How does a binder hold on to a surface that mixes charged side chains, polar groups, glycine-rich loop and exposed hydrophobic residues? That is the problem posed by this site on a rhodanese domain-containing protein from a Hyphomicrobiaceae bacterium. The binder is a nanobody, and its antigen-binding loops are called CDR1, CDR2 and CDR3.

Target sequence: MSTTAQIPDRVHPQEAHKLMQDAGLVLIDIRTEGEWMRSGIAEGAITLTAAGPEFVEHVLELLGNDKTKPFALICASGNRSAHVQRFMQAHGFTQAVNVVEGMTGGFGAGPGWILRGLPTVPYHHRRTG

Starting nanobody: QVQLQESGGGLEQAGDSLRLSCAASGLTYDVLELGWFRQAPGKEREFVAYIEVDPGFTYYTNSVKGRFTISRDNAKNTVYLQMNSLKPEDTAVYYCARHVLIRSGGRITTENYWGQGTQVTVSS

Structure prediction before any mutation:
């Protein structure tokens, strides 16, 4: 029985969650540390703020240096992650996926991961030297 | 809970400026977004402007870009809408809104709170 590797360009939080469970989809939360501390993060998500010149390299490392590996980006409401998605696609990450609605939703963005009742875990402040 | 009170509405002439304020009381939750919406008679409420509190980005509906500015004063727990170059089409009841994170008993949820509205009328 074959498993399709095709991932939609945009997914709702529930579909992203299912793909993480069923297909090992990598989910990257690109928000700020303050946002992670306030809301927690999606269970199984990797935290990596979309800032600075090393962001693309860090994503590549998370993907095992494979730009063709599917991954999803999530932010607060889907706006930042849509912009980052287009940026990553322009850098050869052809399987970058945007999680619409984000973690917390917002004005006109729909409910989001949290209000849809999907699992979250706390984020603890990282010490920075 | 949270109570929001708009002020500063009134009757203006086209081309004039007006500043709306929205003070919050009773708020103990983390605020994720601060916004202004408006509703003209017979129309659905529409988005005007909002701030993502962290990291601070602002967003505007196309018809107000370059004319309206949203801002906030954390010390006064107040959000503002500076409306310049007013047009008759800006006539509406303006509502402030807050999108908040609620933590209770280890559970996290989100909720929207709305003000009662303030009338802005712009004549030619």
């Amino acid at each position: 029985m074959s498993t399709t590797a095709q991932i939609p360009d945009r997914v709702h939080p529930q579909e992203a969650h299912k793909l993480m469970q069923d297909a090992g989809l990598v989910l990257i939360d690109i928000r700020t540390e303050g946002e992670w501390m306030r809301s927690g993060i999606a269970e199984g998500a990797i935290t990596l703020t979309a800032a600075g010149p090393e962001f693309v390299e860090h994503v590549l490392e998370l993907l095992g240096n494979d730009k063709t590996k599917p991954f999803a980006l999530i932010c607060a409401s889907g706006n930042r992650s849509a912009h980052v998605q287009r940026f990553m696609q322009a850098h050869g990450f052809t399987q970058a996926v945007n999680v619409v609605e984000g973690m917390t939703g917002g004005f006109g963005a729909g409910p989001g991961w949290i209000l849809r009742g999907l699992p979250t875990v706390p984020y603890h402040h990282r010490r920075t030297g | 809970q949270v109570q929001l009170q708009e002020s500063g509405g009134g009757l203006e002439q086209a081309g004039d400026s007006l500043r709306l304020s929205c003070a919050a009381s009773g708020l103990t939750y983390d605020v994720l977004e601060l916004g202004w919406f408006r509703q003209a008679p017979g129309k659905e409420r529409e988005f005007v402007a909002y701030i993502e509190v962290d990291p601070g980005f602002t967003y505007y509906t196309n018809s107000v870009k370059g004319r309206f500015t949203i801002s906030r004063d954390n010390a006064k727990n107040t959000v503002y809408l500076q409306m310049n170059s007013l047009k008759p089409e800006d006539t509406a009841v303006y509502y402030c809104a807050r999108h908040v994170l609620i933590r209770s008993g280890g559970r996290i949820t989100t909720e929207n709170y709305w003000g009662q509205g303030t009338q802005v009328t712009v004549s030619s």

All structures and effects on binding here come from computation, not experiment. Numbering runs sequentially along each chain and follows no antibody scheme. Every mutation is in the binder, and each design is built on and compared with the best design so far.

## Design 1: Glu52Arg/Ala97Ser

Glu52 in CDR2 hydrogen-bonds to target Ser77 and forms a salt bridge with target Arg80, while Ala97 in CDR3 rests against target Phe107. What does Glu52Arg/Ala97Ser do?

Result: The pair is predicted to be strongly deleterious, and no reliable binding pose emerges. Arginine would face a like charge and serine would add polarity beside an aromatic ring, so either could be responsible.

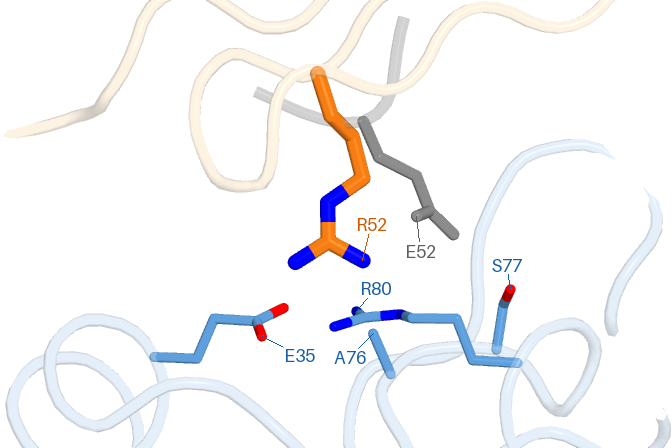
Binder Glu52Arg, laid onto the earlier pose, with the old side chain gray, the new one orange, and target Glu35, Ala76, Ser77 and Arg80 blue. Only one of the repeated predictions is pictured each time, with dashes for its possible hydrogen bonds; the description keeps to bonds found in a majority of the models.

## Design 2: Tyr50His/Arg103Phe

Tyr50 in CDR2 hydrogen-bonds to target Asn79 and lies against target Phe107. Arg103 in CDR3 hydrogen-bonds to the backbone of target Arg38. How does Tyr50His/Arg103Phe fare?

Result: A strongly deleterious effect is predicted. His50 still meets the target's ring, but both hydrogen bonds disappear, as does one from binder Glu33 to the target Phe107 backbone. These losses plausibly explain the decline.

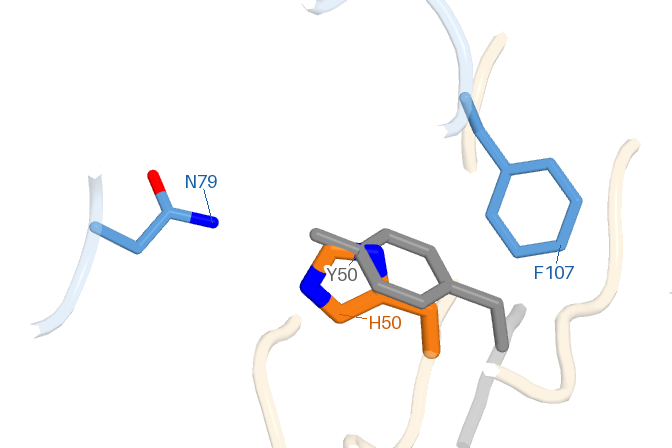
Binder Tyr50His with target Asn79 and Phe107.

## Design 3: Leu34Tyr/Arg103Thr

Leu34 in CDR1 only grazes target Phe107, and Arg103 bonds to the target Arg38 backbone. What follows from Leu34Tyr/Arg103Thr?

Result: This design is predicted to be deleterious. Tyr34 remains marginal, and Thr103 makes no lasting contact, probably because it is too short to reach the target's backbone.

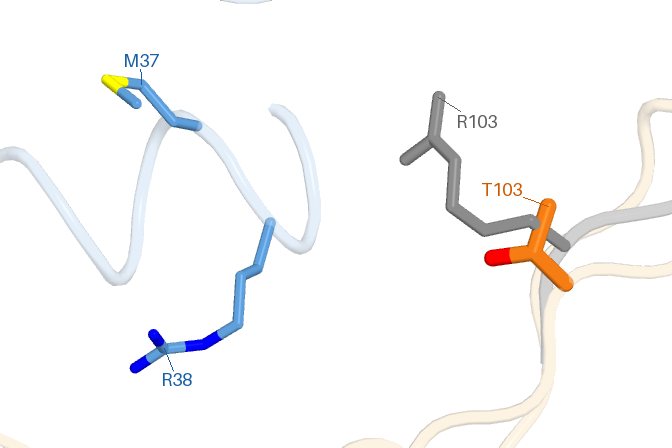
Binder Arg103Thr with target Met37 and Arg38.

## Design 4: Glu33Gly/Thr110Asn

Glu33 in CDR1 touches target Phe107 and hydrogen-bonds to its backbone. Thr110 in CDR3 sits against target Thr104. What is the effect of Glu33Gly/Thr110Asn?

Result: The change is predicted to be strongly deleterious, with no dependable pose. Glycine removes a packing side chain and asparagine lacks threonine's methyl group, so both may give up useful nonpolar contact.

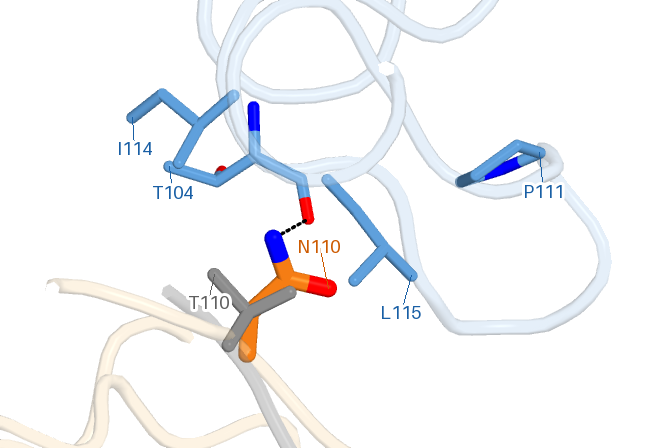
Binder Thr110Asn with target Thr104, Pro111, Ile114 and Leu115.

## Design 5: Asp54Glu/His99Tyr

Asp54 in CDR2 hydrogen-bonds to target Thr32 and forms a salt bridge with target Arg38, close to target Glu35. His99 in CDR3 bonds to the target Thr104 backbone and lines target Gly105, Gly106 and Phe107. What happens with Asp54Glu/His99Tyr?

Result: The prediction is strongly deleterious. The polar bonds survive, but Glu54 loses the close packing of aspartate, and binder Thr110 leaves target Thr104. The larger side chains may fit less snugly.

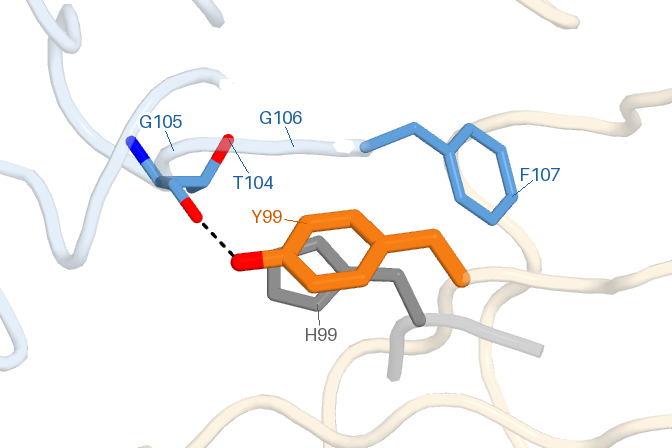
Binder His99Tyr with target Thr104, Gly105, Gly106 and Phe107.

## Design 6: Tyr59Lys/Leu101Tyr

Tyr59 in CDR2 brushes target Asn79, and Leu101 in CDR3 contacts target Arg38 and Ser39. How does Tyr59Lys/Leu101Tyr compare?

Result: It is predicted to be neutral and is not kept. Lys59 hydrogen-bonds to target Asn79, and Tyr101 extends to target Thr104. Losses elsewhere, including packing of binder Asp30 and Asp54 against target Arg38, may cancel these gains.

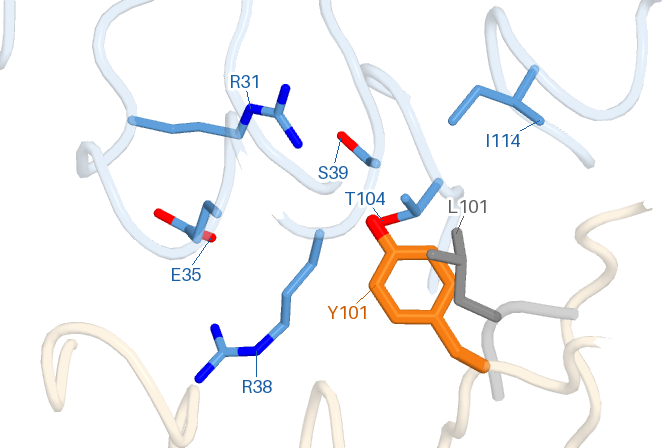
Binder Leu101Tyr with target Arg31, Glu35, Arg38, Ser39, Thr104 and Ile114.

## Design 7: Arg103Met

Arg103 donates a hydrogen bond to the target Arg38 backbone. What does Arg103Met do by itself?

Result: The mutation is predicted to be strongly deleterious. Methionine is long but cannot donate that bond, and it finds no stable contact. All three replacements here lose the bond, which suggests that it matters, although the contacts do not explain the milder outcome of design 3.

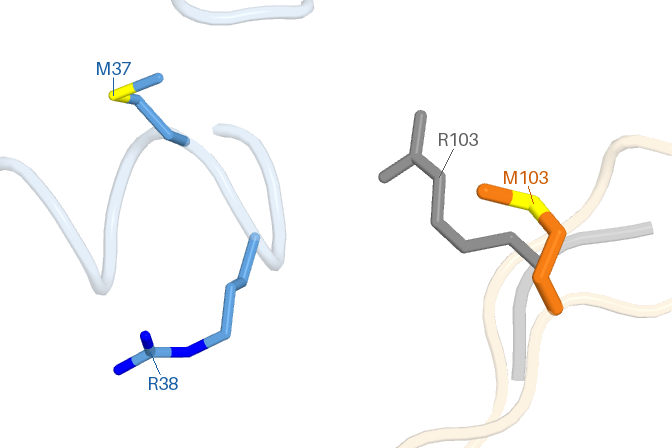
Binder Arg103Met with target Met37 and Arg38.

## Design 8: Asp30Ser

Asp30 in CDR1 leans against target Arg38. Does Asp30Ser make a difference?

Result: A neutral effect is predicted, and the starting design stays. Serine hardly reaches the target's arginine, so this contact seems to contribute little despite the opposite charges.

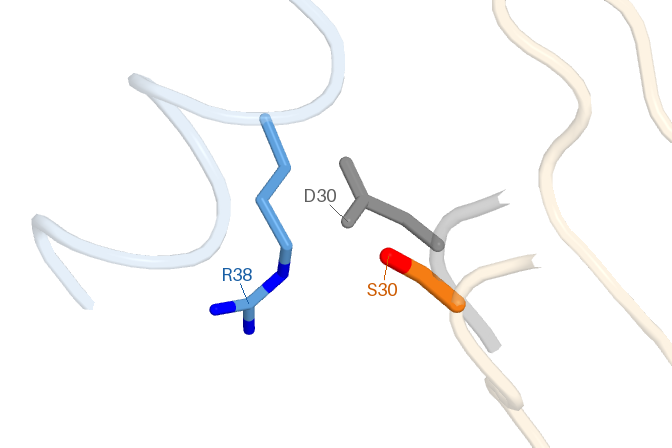
Binder Asp30Ser with target Arg38.

## Design 9: Leu34Met/Thr110Leu

Leu34 is at the fringe of target Phe107, and Thr110 touches target Thr104. What comes of Leu34Met/Thr110Leu?

Result: The pair is predicted to be beneficial and gives the best design so far. Met34 stays peripheral, while Leu110 keeps target Thr104 and also reaches target Ile114 and Leu115. Covering this hydrophobic helix surface is a plausible reason, though neither mutation is tested alone.

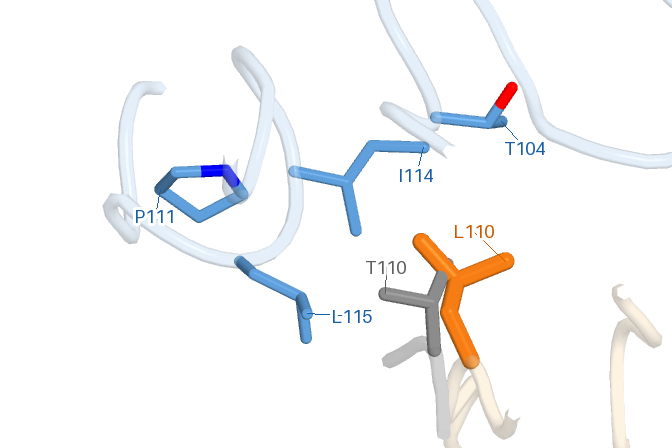
Binder Thr110Leu with target Thr104, Pro111, Ile114 and Leu115.

## Design 10: Gly35Val/Asn112Pro

Gly35 in CDR1 lightly touches target Phe107, and Asn112 in CDR3 now lies against the same residue. How does Gly35Val/Asn112Pro perform?

Result: It is predicted to be strongly deleterious, and the pose becomes uncertain. Valine may crowd the space around the ring, or proline may distort CDR3.

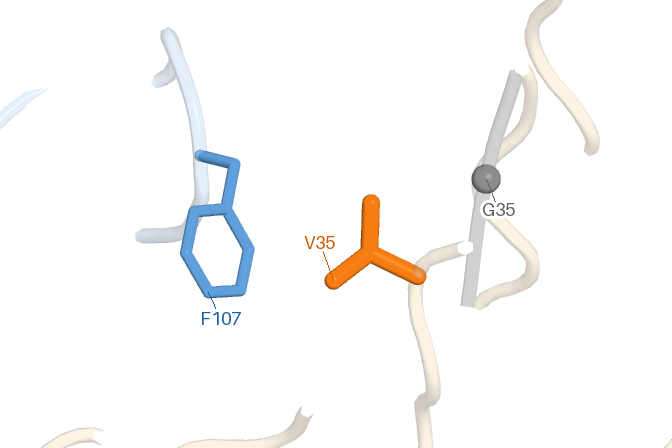
Binder Gly35Val with target Phe107.

## Design 11: Tyr59His/Ala97Leu

Tyr59 now rests on target Asn79, and Ala97 on target Phe107. What does Tyr59His/Ala97Leu bring?

Result: A beneficial effect is predicted, and both mutations are carried forward. Each new residue keeps its partner. Binder Phe47 joins the packing around target Phe107 as binder Asn112 leaves it, and binder Tyr50 gains a hydrogen bond to target Ser77. A better-filled pocket around the ring may contribute.

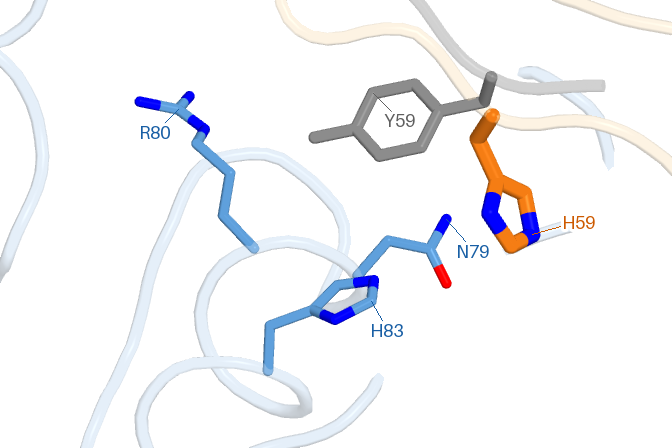
Binder Tyr59His with target Asn79, Arg80 and His83.

## Design 12: Leu32Ile/His59Arg

Leu32 in CDR1 contacts target Thr104, and His59 contacts target Asn79. What is the outcome of Leu32Ile/His59Arg?

Result: The combination is predicted to be strongly deleterious. Both contacts persist, and Arg59 even hydrogen-bonds to target Asn79, although binder His99 loses packing against target Thr104. The contacts offer no clear explanation, and an added hydrogen bond does not guarantee a gain.

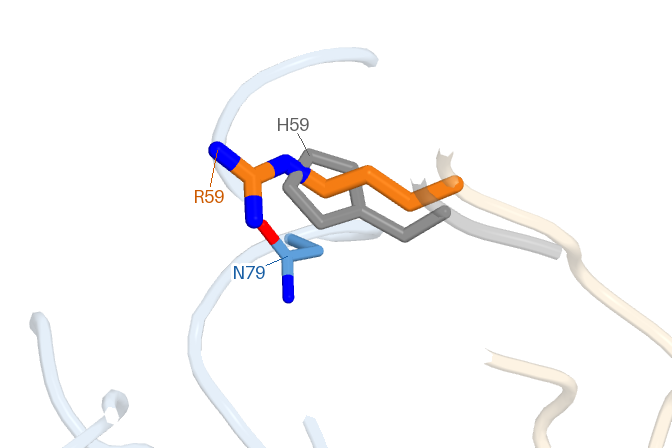
Binder His59Arg with target Asn79.

## Design 13: Gly35Ile

Gly35 is only just in contact with target Phe107. What happens with Gly35Ile?

Result: Isoleucine is predicted to be strongly deleterious. It makes no lasting target contact, and binder Glu33, Phe47 and Tyr50 all lose their packing on the ring, though binder Trp114 now meets it. As with valine, a branched side chain probably takes up room that the pocket needs.

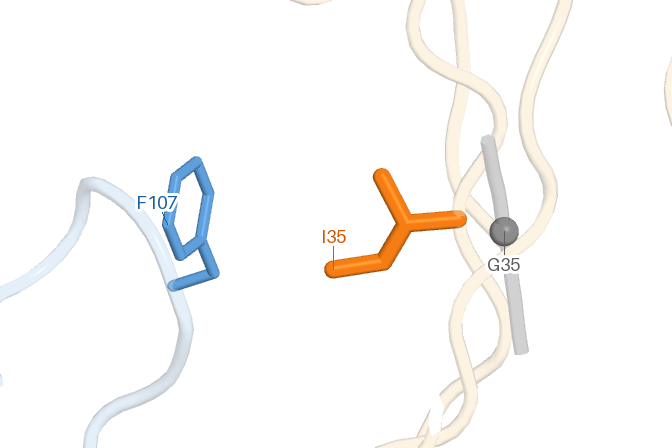
Binder Gly35Ile with target Phe107.

## Design 14: His59Tyr

His59 sits against target Asn79. What does the reversion His59Tyr do?

Result: The reversion is predicted to be deleterious, which gives histidine some credit for design 11. Tyrosine still touches target Asn79, but binder Phe57 loses that residue, and binder Glu52 loses packing against target Arg80. The smaller ring may let its CDR2 neighbors settle closer.

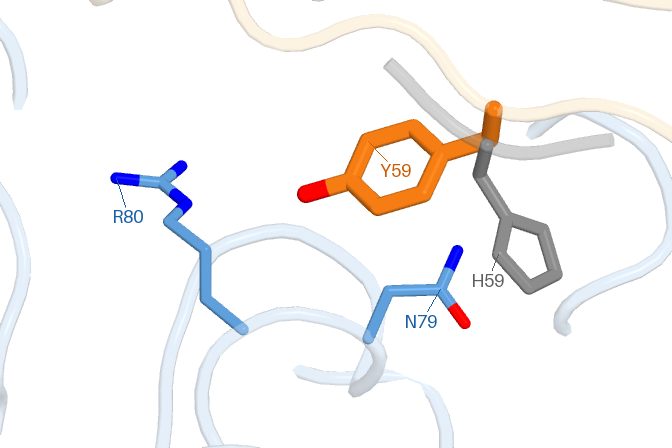
Binder His59Tyr with target Asn79 and Arg80.

## Design 15: His59Tyr/Leu110Lys

His59 touches target Asn79, while Leu110 covers target Thr104, Ile114 and Leu115. How does His59Tyr/Leu110Lys fare?

Result: The prediction is strongly deleterious, without a trustworthy pose. Because His59Tyr alone costs less, lysine appears to add harm, probably by placing a charge against hydrophobic side chains.

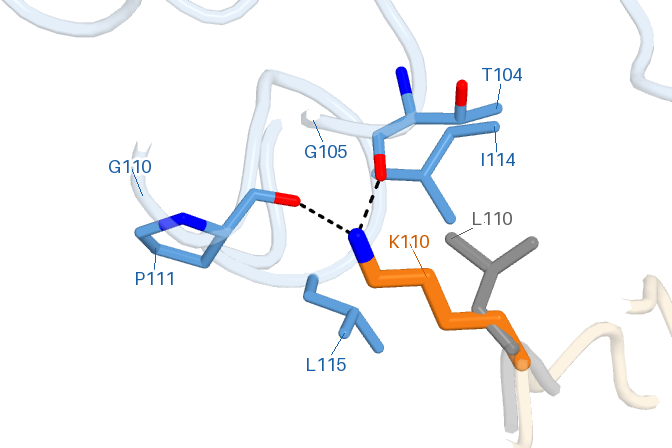
Binder Leu110Lys with target Thr104, Gly105, Gly110, Pro111, Ile114 and Leu115.

## Design 16: Glu33Met

Glu33 lies against target Phe107, by now without its backbone hydrogen bond. What is the effect of Glu33Met?

Result: Methionine is predicted to be beneficial, making this the best design so far. It keeps the contact with the ring, though binder His99 loses packing against target Thr104. A flexible nonpolar side chain probably suits this spot better than a carboxylate, which is costly to shield from water.

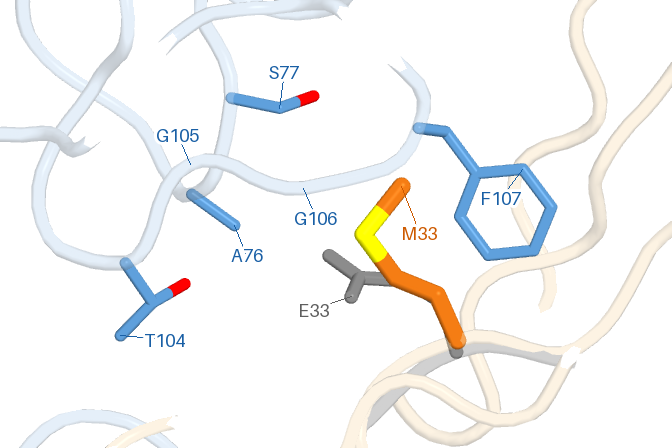
Binder Glu33Met with target Ala76, Ser77, Thr104, Gly105, Gly106 and Phe107.

## Design 17: Leu97Ile

Leu97 presses against target Phe107. Does Leu97Ile change anything?

Result: The swap is predicted to be neutral, so leucine stays. Isoleucine makes the same contact, suggesting that either shape fits here.

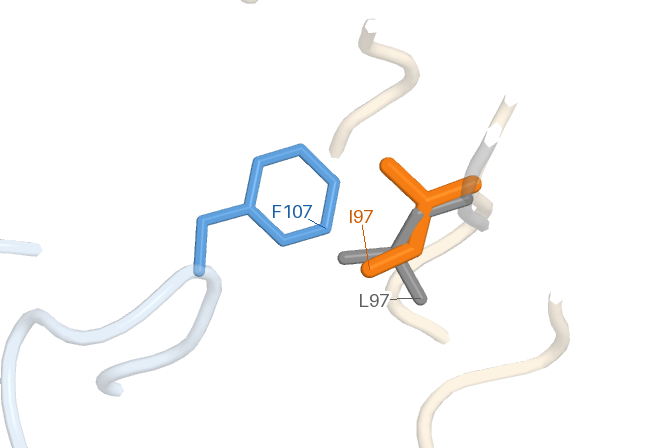
Binder Leu97Ile with target Phe107.

## Design 18: Asp30Ala/Leu32Phe

Asp30 touches target Arg38, and Leu32 touches target Thr104. What results from Asp30Ala/Leu32Phe?

Result: A strongly deleterious effect is predicted. Ala30 scarcely meets the target, while Phe32 spreads across target Arg38, Ser39 and Thr104. Since Asp30Ser is tolerated, crowding by phenylalanine is the likelier cause, though it is not tested alone.

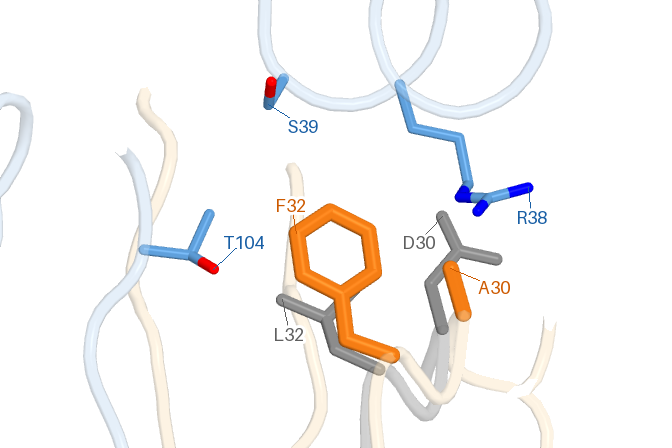
Binder Asp30Ala/Leu32Phe with target Arg38, Ser39 and Thr104.

## What this target wants

The best design overall is design 16, which carries Glu33Met/Leu34Met/Tyr59His/Ala97Leu/Thr110Leu. It has a confidently modelled interface and is predicted to be a large improvement on the start.

Final nanobody: QVQLQESGGGLEQAGDSLRLSCAASGLTYDVLMMGWFRQAPGKEREFVAYIEVDPGFTHYTNSVKGRFTISRDNAKNTVYLQMNSLKPEDTAVYYCLRHVLIRSGGRITLENYWGQGTQVTVSS

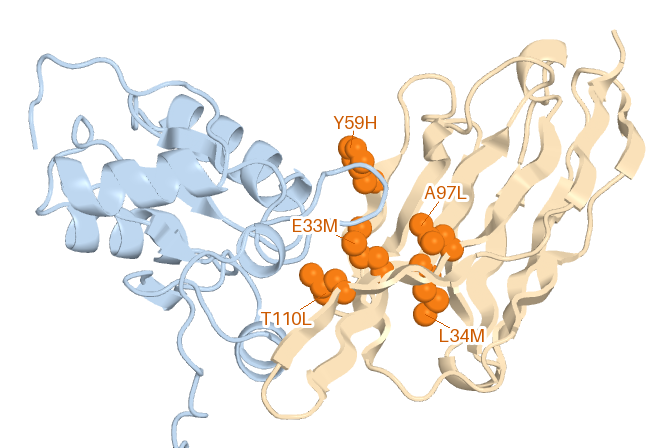
The whole final complex, with the target pale blue, the binder pale orange and the side chains that differ from the start as orange spheres.

The predictions favor a largely nonpolar pocket around target Phe107, made from binder Met33, Tyr50, leucine or isoleucine at 97, and framework residues Phe37 and Phe47, with Gly35 leaving room. They also favor a hydrophobic residue such as leucine at binder position 110, facing target Ile114 and Leu115.

Around this core, the preferred designs keep specific polar partners: binder Glu52 for target Arg80, binder Asp54 for target Thr32 and Arg38, and binder His99 and Arg103 for the target backbone. Of these, only Arg103 is tested alone. Beside target Asn79, histidine is favored over tyrosine at binder position 59.

The predictions argue against branched side chains at binder position 35, lysine at 110 and losing the hydrogen bond from 103. Evidence from paired mutations also cautions against reversing the charge at 52 or replacing Leu32.